The target is human ENPP4 (UniProt Q9Y6X5).

Target sequence: LPPKLLLVSFDGFRADYLKNYEFPHLQNFIKEGVLVEHVKNVFITKTFPNHYSIVTGLYEESHGIVANSMYDAVTKKHFSDSNDKDPFWWNEAVPIWVTNQLQENRSSAAAMWPGTDVPIHDTISSYFMNYNSSVSFEERLNNITMWLNNSNPPVTFATLYWEEPDASGHKYGPEDKENMSRVLKKIDDLIGDLVQRLKMLGLWENLNVIITSDHGMTQCSQDRLINLDSCIDHSYYTLIDLSPVAAILPKINRTEVYNKLKNCSPHMNVYLKEDIPNRFYYQHNDRIQPIILVADEGWTIVLNESSQKLGDHGYDNSLPSMHPFLAAHGPAFHKGYKHSTINIVDIYPMMCHILGLKPHPNNGTFGHTKCLLVDQWCI

Starting nanobody, numbered sequentially along the chain: EVQLVESGGGVVQPGRSLRLSCAASGFTFDDYAMHWVRQAPGKGLEWIGNIYESGSTFYNPSLKSLVTISRDDSTNTLYLQMNSLRAEDTAIYYCARGYTVYFRSGEYKTKFDYWGKGTLVTVSS

The two are predicted to dock like this:
């Protein structure tokens, strides 16, 4: 009987929300399983890159999804949330659901996880939903549980994605205790519904479940804006992505564009591509533009306009505010174990181990997560 | 029934101040962001700013030194304070209820689902 794994992401779930808000259902899940208090994610700390890093074990430069907005100068292709289905963007890596369903007598299912509605290496998830943010969590859960319970060949790997608390974090900011408390209570109720549904269908005892996220959230302010239009004329560059990591494609000499930007604000670092700090692992891909601008935490790069966001993410991945958490429960995991930190790329080799899959070459370290697993010697 | 009723418009001399009000009814005012928008003669709509249910305000950068938006949730009233009025501030001023959709990309769009009929402000000697 092959092991089964459900991977769940609540977008923008900052790690310290667990300490600062009440989660009776999630805490019950953790009490009977494992918790990783901080997951160090990859730079840039954005949704599409980090979701793909979880399922490939690769840094962004290696898997090719380097931002939520990308441009390829050779093919003239653009990537965005509304234009994300071209396999060209995703084919620089092999995500775990592809590897899984190519095994004999296995299939994969997906409810809205980024990339799962795209054929990657000519392979699309065996069961999937086309992305549509209007589809309720209940409907996503209904589809996933139906596929886990009734598919032939059996679904052994499933993913489920939900847009909160990211959307509300952008709207209110993480410091708005009243509104964030209401939002996070709703998410805890959804986790309760998930666990209850799995128990009612007889899936709970033999299914491994990981609940994690892609990044956190930091507070923004109208007092912390960097007006790019005050530093450089639009005609000198093409803007591929804006904030908090701007991706700049020069239309004139690159050095001239760099010189116009380097003193624009003390709250922004300006990097030529070759000067991007090595610790970011964010340099060796043609989709990374020749100049990037990295705002300090809580600062917003704008084009002579205000921002409607009171919270944002995408900043330096060393910032605790950018880190999500990971919780897990199931036959592969210890009960009541707490671990301080892993790297987000470590999740992939752990998942491959749980599923009995040979991982593709990746940046994760299995040893970082082996203490979570019952079949491993931790000490 | 959602209703938004602006008041406080009229003729005012250049350099003076004016406060506009918008009385809201038919919905839970505390739960919504509220906006001010104006339209000068022969011009398109110009967004002035908003105030979220939390009290946080955002302004059109070209107007931010001239205007202040506030709300009183106990009376369901939205306010626009305008200072140092100029002839080019002559416009119909609308209050609007909006909602903002935030996408997983980090992009957002604001839509206005209810509008008042507007109040005319004329800045003239």
């Amino acid at each position: 009987l092959p092991p089964k794994l459900l991977l769940v992401s609540f977008d923008g779930f900052r790690a310290d929300y667990l300490k600062n808000y009440e989660f009776p259902h999630l805490q019950n899940f953790i009490k009977e399983g494992v918790l990783v208090e901080h997951v160090k994610n990859v730079f840039i700390t954005k949704t599409f890159p980090n979701h793909y890093s979880i399922v490939t074990g690769l840094y962004e430069e290696s898997h090719g999804i380097v931002a939520n907005s990308m441009y390829d100068a050779v093919t003239k292709k653009h990537f965005s949330d509304s234009n994300d289905k071209d396999p060209f963007w995703w084919n620089e890596a092999v995500p775990i659901w592809v590897t899984n369903q190519l095994q004999e007598n296995r299939s994969s299912a997906a409810a809205m996880w980024p990339g799962t509605d795209v054929p990657i290496h000519d392979t699309i998830s065996s069961y999937f939903m086309n992305y549509n943010s209007s589809v309720s969590f209940e409907e996503r859960l209904n589809n996933i549980t139906m596929w886990l319970n009734n598919s032939n060949p059996p679904v052994t790997f499933a993913t489920l994605y939900w847009e909160e608390p990211d959307a509300s974090g952008h709207k209110y900011g993480p410091e708005d205790k009243e509104n964030m408390s209401r939002v996070l209570k709703k998410i805890d109720d959804l986790i309760g519904d998930l666990v209850q549904r799995l128990k009612m269908l007889g899936l709970w005892e033999n299914l491994n479940v990981i609940i994690t996220s892609d990044h956190g959230m930091t507070q923004c302010s109208q007092d912390r804006l960097i007006n790019l239009d005050s530093c450089i004329d639009h005609s000198y560059y093409t803007l591929i992505d804006l904030s908090p990591v701007a991706a700049i494609l020069p239309k004139i000499n690159r050095t001239e564009v760099y010189n116009k930007l380097k003193n624009c604000s003390p709250h922004m670092n300006v990097y030529l591509k070759e000067d991007i700090p090595n610790r970011f692992y964010y340099q060796h891909n043609d989709r990374i533009q020749p100049i990037i601008l990295v705002a300090d935490e809580g600062w917003t790069i704008v084009l002579n306009e205000s921002s409607q966001k009171l919270g944002d993410h995408g900043y330096d991945n060393s910032l605790p505010s950018m880190h999500p958490f990971l919780a897990a429960h199931g036959p592969a995991f210890h009960k009541g174990y707490k671990h301080s930190t892993i790297n987000i790329v470590d999740i992939y080799p752990m998942m491959c181990h749980i599923l009995g899959l040979k991982p593709h070459p990746n940046n994760g370290t299995f040893g970082h997560t082996k203490c979570l697993l019952v079949d491993q010697w931790c000490i | 029934e959602v209703q938004l009723v602006e008041s406080g418009g009229g003729v005012v001399q250049p350099g003076r101040s004016l406060r506009l009000s918008c009385a809201a009814s038919g919905f839970t005012f505390d739960d919504y962001a509220m906006h001010w928008v104006r339209q000068a003669p022969g011009k398109g709509l110009e967004w002035i700013g908003n105030i979220y249910e939390s009290g946080s305000t955002f302004y059109n950068p070209s107007l931010k030194s001239l205007v202040t938006i506030s709300r009183d949730d106990s009376t369901n009233t939205l306010y626009l304070q305008m200072n140092s009025l100029r002839a080019e501030d002559t416009a119909i001023y609308y209050c609007a209820r909006g909602y903002t959709v935030y996408f997983r990309s980090g992009e957002y769009k604001t839509k206005f689902d209810y509008w008042g009929k507007g109040t005319l402000v004329t800045v003239s000697s």

All structures and outcomes here are computed predictions, untested by experiment.

## Candidate 1

What happens when the binder takes F58Y in CDR2 and R104D in CDR3? The pair is predicted to be very harmful, and the starting design remains the baseline.

The binder's Arg104 normally forms salt bridges with the target's Asp81 and Asp84, while its Phe58 lies against target Gln222, Ser307, Gln308 and Leu310. After the swaps, the binder cannot be placed reliably. An aspartate facing two others suggests repulsion, though F58Y may contribute.

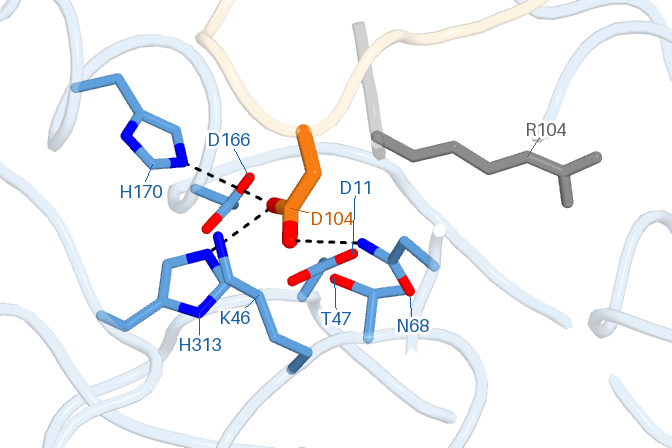
R104D near target Lys46, Thr47 and Asp166, with the old side chain gray, the new one orange and target residues blue. The close-ups each come from a single predicted structure, whose polar contacts are dashed; the text follows the consensus of the predictions, so the two can differ.

## Candidate 2

How do Y108W and K109Q fare in CDR3? They are predicted to be harmful, so neither is kept.

Binder Tyr108 hydrogen-bonds to the backbone of target Gln308 and rests against that residue and Lys309, whereas binder Lys109 has no lasting contact. Tryptophan lacks tyrosine's hydroxyl and may lose that bond, but the new complex is too uncertain to tell.

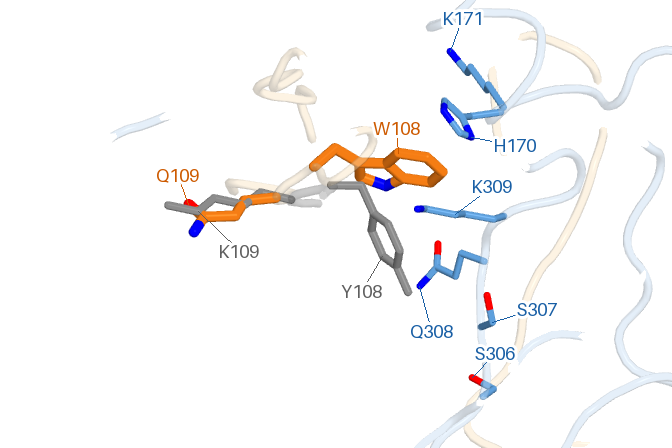
Y108W and K109Q beside target Gln308 and Lys309.

## Candidate 3

What about T57H in CDR2, with Y99E, Y102W, F103L and K109Q in CDR3? This set is predicted to be helpful and becomes the baseline.

Binder His57 gains a backbone hydrogen bond to target Gln222. Binder Trp102 gives up tyrosine's bond to target Gln308 but still covers Ala167, His170, Lys171 and Lys309, a surface that may suit a broader ring. The binder's Leu103, like phenylalanine, only grazes the target, and its positions 99 and 109 stay uninvolved. Elsewhere, the backbones of binder Arg104 and Ser105 gain bonds to target Asp81, while binder Glu53 loses one to target Tyr172. No single swap can claim the gain.

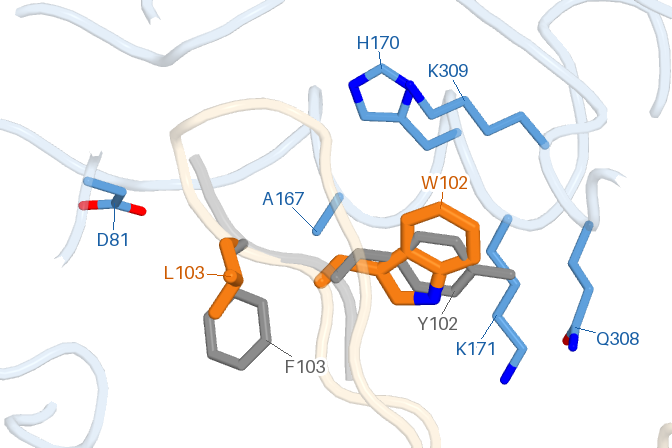
Y102W and F103L among target Asp81, Ala167, His170, Lys171 and Lys309.

## Candidate 4

Does adding opposite charges to CDR2, through S56D and H57K, matter? It is predicted to be harmless but no improvement, and the baseline stands.

Binder Asp56 brushes target Leu310 as serine does, and binder Lys57 keeps the bond to target Gln222, which uses its backbone. Binder Tyr108 slips off target Lys309 at no evident cost.

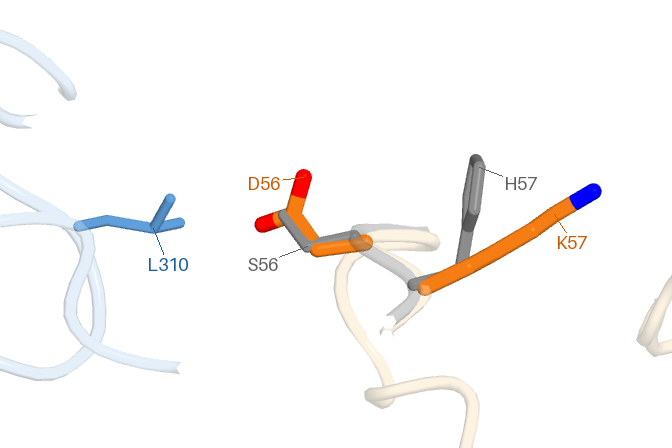
S56D and H57K near target Leu310.

## Candidate 5

And H57R alone, in the same loop? This swap is predicted to be slightly helpful and is carried forward.

Binder Arg57 loses the backbone bond to target Gln222 and finds no stable replacement, so the contacts do not explain the gain.

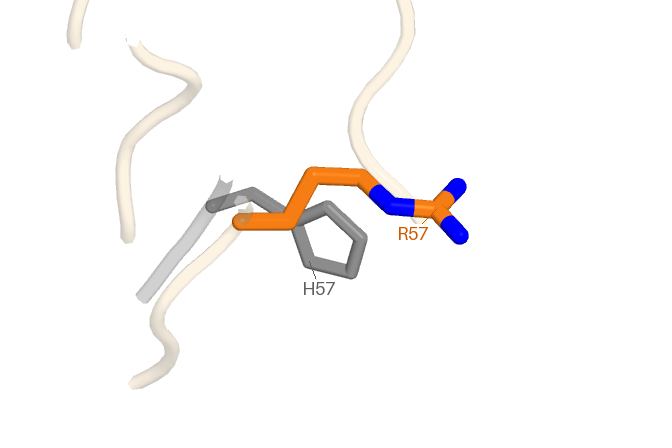
H57R, with no target residue close enough to draw.

## Candidate 6

What follows from pairing R57K in CDR2 with K111G in CDR3? The combination is predicted to be very harmful and is dropped.

Neither old residue holds on to the target, yet the new binder has no dependable placement. Glycine frees the backbone, so it might loosen the shape of CDR3, although this pair cannot separate the two effects.

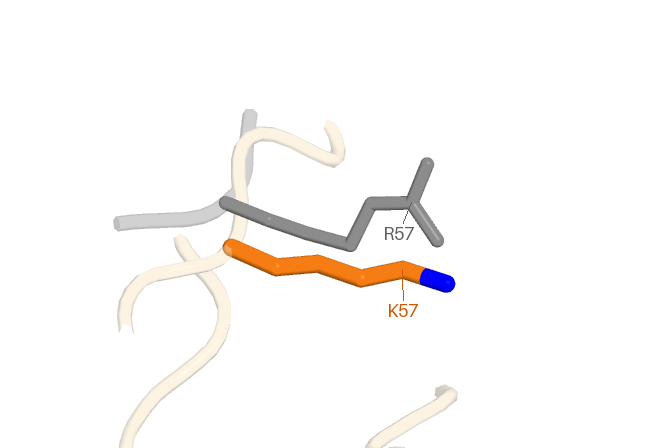
R57K, with no target residue within drawing distance.

## Candidate 7

What if R57K comes with V101Y in CDR3 instead? The change is predicted to be neutral, leaving the baseline as it is.

Binder Lys57 regains the backbone bond to target Gln222, binder position 101 stays out of contact, and binder Ser105 loses its packing against target Asn68. Since lysine is tolerated here, suspicion for the previous result falls on K111G.

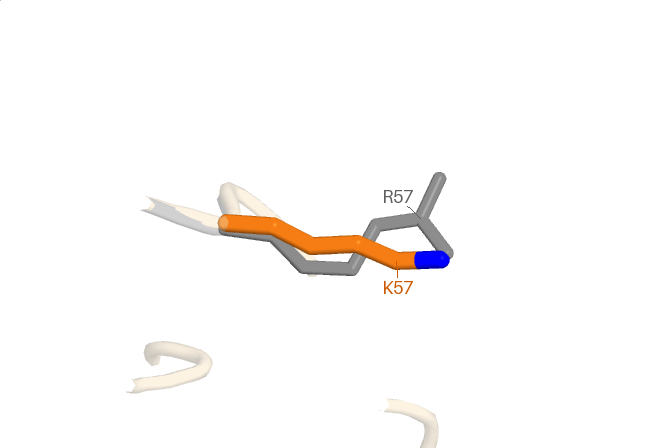
R57K in this candidate, with no target residue near enough to show.

## Candidate 8

How does R57K do alongside L103K in CDR3? These swaps are predicted to make little difference and are not adopted.

Binder position 57 stays unengaged, and binder Lys103 skims target Asp81 and Asp166 just as leucine does. Despite the opposite charges, no salt bridge forms. Next door, binder Arg104 loses its contacts with target Tyr161 and the Asp81 backbone.

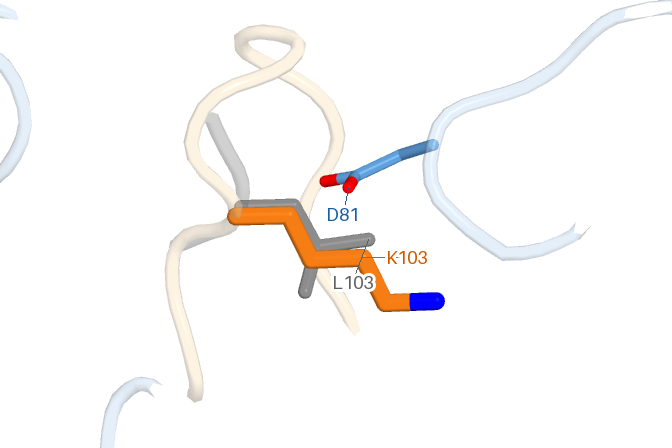
L103K beside target Asp81.

## Candidate 9

What do S105T and T110I do in CDR3? Together they are predicted to be slightly helpful, and both enter the baseline.

Binder Thr105 keeps serine's packing against target Asn68 and Asp81 and also reaches Phe48, plausibly through its extra methyl group. Binder Ile110 comes just within reach of target Gln308. The added packing may outweigh the backbone hydrogen bonds that binder positions 104 and 105 lose with target Asp81.

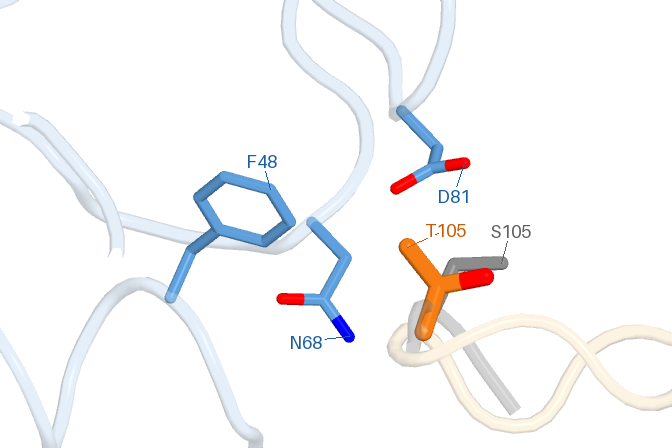
S105T among target Phe48, Asn68 and Asp81.

## Candidate 10

How does CDR3 respond to W102S, R104H, T105H and G106D? The result is predicted to be very harmful, so the baseline holds.

In the baseline, these residues supply the ring against target His170, the salt bridges to Asp81 and Asp84, the packing at Phe48 and a backbone bond to Lys309. The candidate yields no trustworthy complex. Removing both the ring and the positive charge is a likely cause, but blame cannot be divided.

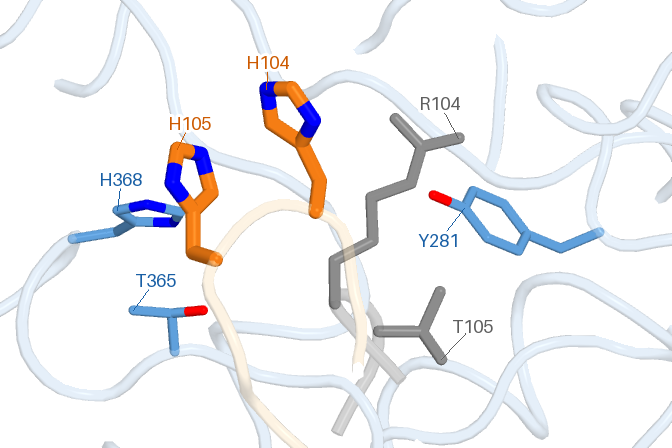
R104H and T105H near target Tyr281, Thr365 and His368, with the old binder laid onto the new pose.

## Candidate 11

What comes of Y52H, F58N and Y59Q in CDR2, plus W102E in CDR3? This group is predicted to be very harmful, and none of it is retained.

Binder Tyr52 ordinarily meets target Lys171 and Gln308, while the binder's Phe58 and Trp102 each cover a broad patch and its Tyr59 is peripheral. With the swaps, the binder's position becomes uncertain. Smaller, more polar side chains probably cannot replace so much aromatic surface.

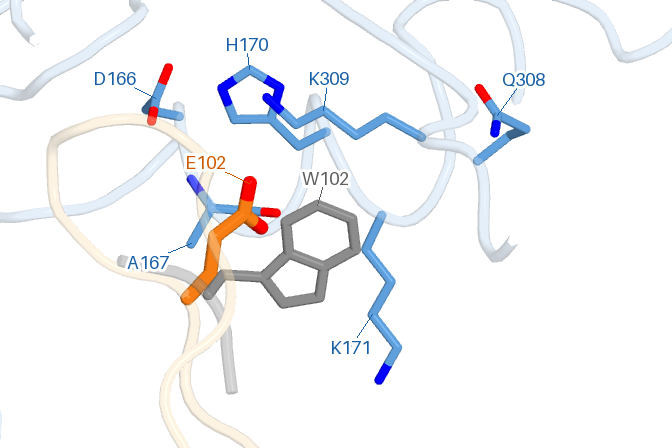
W102E near target Asp166, Ala167, His170 and Lys171.

## Candidate 12

What if all three loops change, with A33T in CDR1, S54T and R57K in CDR2, and L103K and K111E in CDR3? The set is predicted to be slightly helpful and becomes the baseline.

Binder Thr54 settles against target Tyr172, where serine only grazes Asn179. Binder Glu53 recovers its hydrogen bond to that tyrosine, binder Tyr52 shifts its bond to the backbone of target Gln308, and binder Trp102 now reaches Gln308 too. The binder's Thr33, Lys57 and Lys103 make only glancing contact, and its Glu111 nothing steady. A closer fit around target Tyr172 may explain the gain, though no swap is isolated.

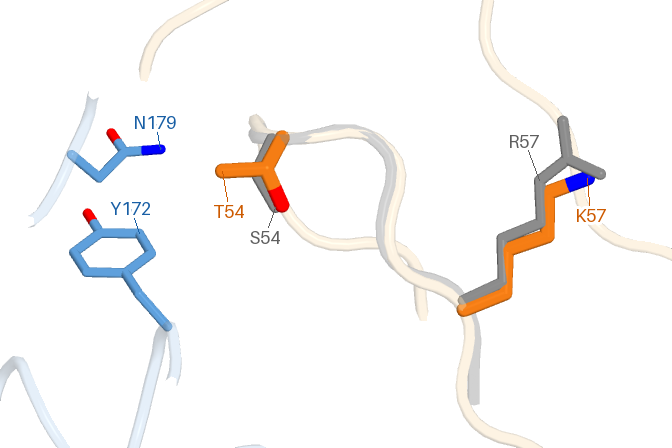
S54T and R57K, shown with target Tyr172 and Asn179.

## Candidate 13

Where do Y52L, T54Q and F58H in CDR2 lead? They are predicted to be very harmful and are set aside.

Binder Leu52 still touches target Lys171 but loses Leu310 and the Gln308 backbone bond. Binder His58 keeps target Gln308 and Leu310 but loses Gln222 and Ser307. Binder Gln54 gains a hydrogen bond to target Tyr172 as binder Glu53 loses its own. New salt bridges appear elsewhere, yet they seem unable to replace what the original rings provide.

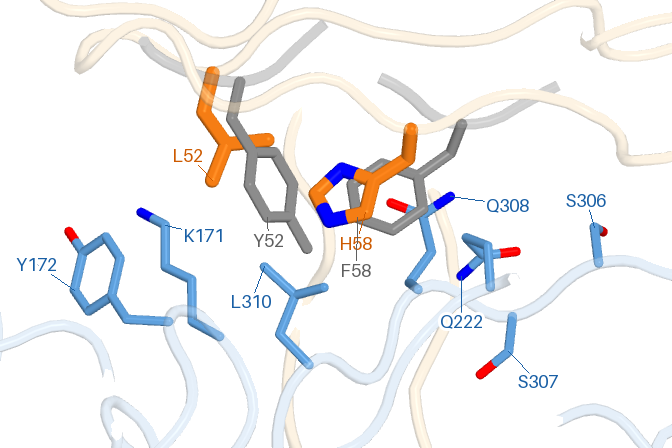
Y52L and F58H among target Lys171, Gln222, Ser307, Gln308 and Leu310.

## Candidate 14

What is the effect of Y59R in CDR2 with K103R and G106E in CDR3? The trio is predicted to be very harmful, and the baseline is unchanged.

Binder Arg59 remains marginal, while binder Arg103 now leans on target Asp81. Binder Glu106 keeps glycine's backbone bond to target Lys309 and adds a salt bridge to Lys46 and a hydrogen bond to Asn68, but it also approaches the target's negative Asp312. The binder's Trp47, Phe58 and Pro61 lose contacts along target Glu305 to Ser307. Repulsion or crowding may shift the binder, so added contacts need not mean a better fit.

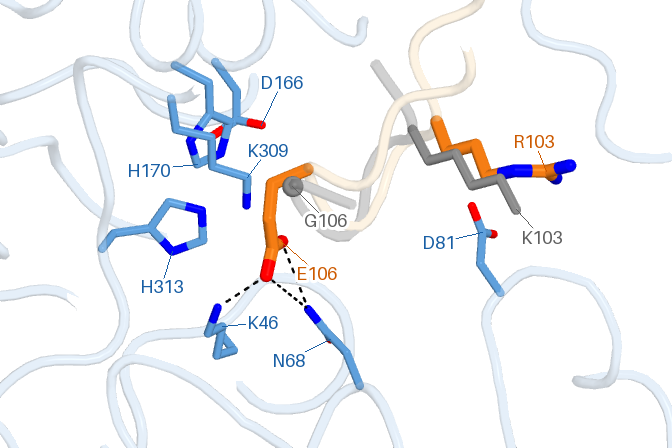
G106E and K103R among target Lys46, Asn68, Asp81, His170 and Lys309.

## What the target wants

Candidate 12 is the best design overall. It is predicted to be far better than the start, with moderate confidence in its interface.

Final sequence: EVQLVESGGGVVQPGRSLRLSCAASGFTFDDYTMHWVRQAPGKGLEWIGNIYETGSKFYNPSLKSLVTISRDDSTNTLYLQMNSLRAEDTAIYYCARGETVWKRTGEYQIEFDYWGKGTLVTVSS

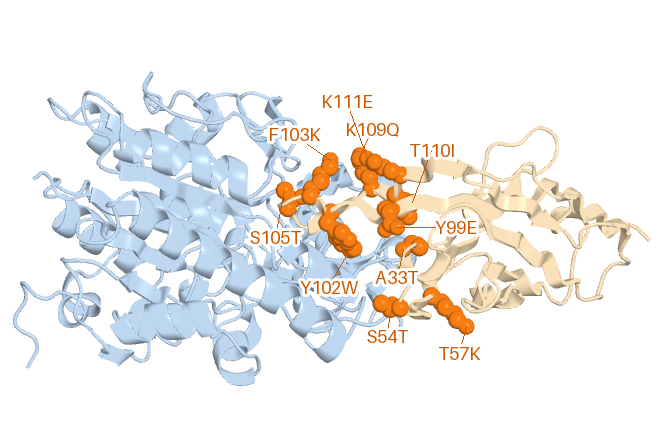
The final complex, with the target pale blue, the binder pale orange and side chains that differ from the start as orange spheres.

The predictions favor aromatic residues at binder positions 52, 58, 102 and 108, gathered around the target's Gln308 loop and the helix bearing His170 and Lys171. Tryptophan suits position 102, while tyrosine looks safer at 108. They also favor matched charges, with binder Arg104 facing target Asp81 and Asp84, and binder Glu53 facing target Lys171. Threonines at binder positions 54 and 105 accompany small gains, reaching target Tyr172 and Phe48 respectively, and binder positions 57 and 103 accept varied side chains.

The predictions disfavor replacing the binder's interface rings with smaller residues, removing the charge of Arg104, putting an acid in place of Gly106, or introducing glycine at 111. Each warning comes from swaps made in combination, so the share of any one swap remains an inference.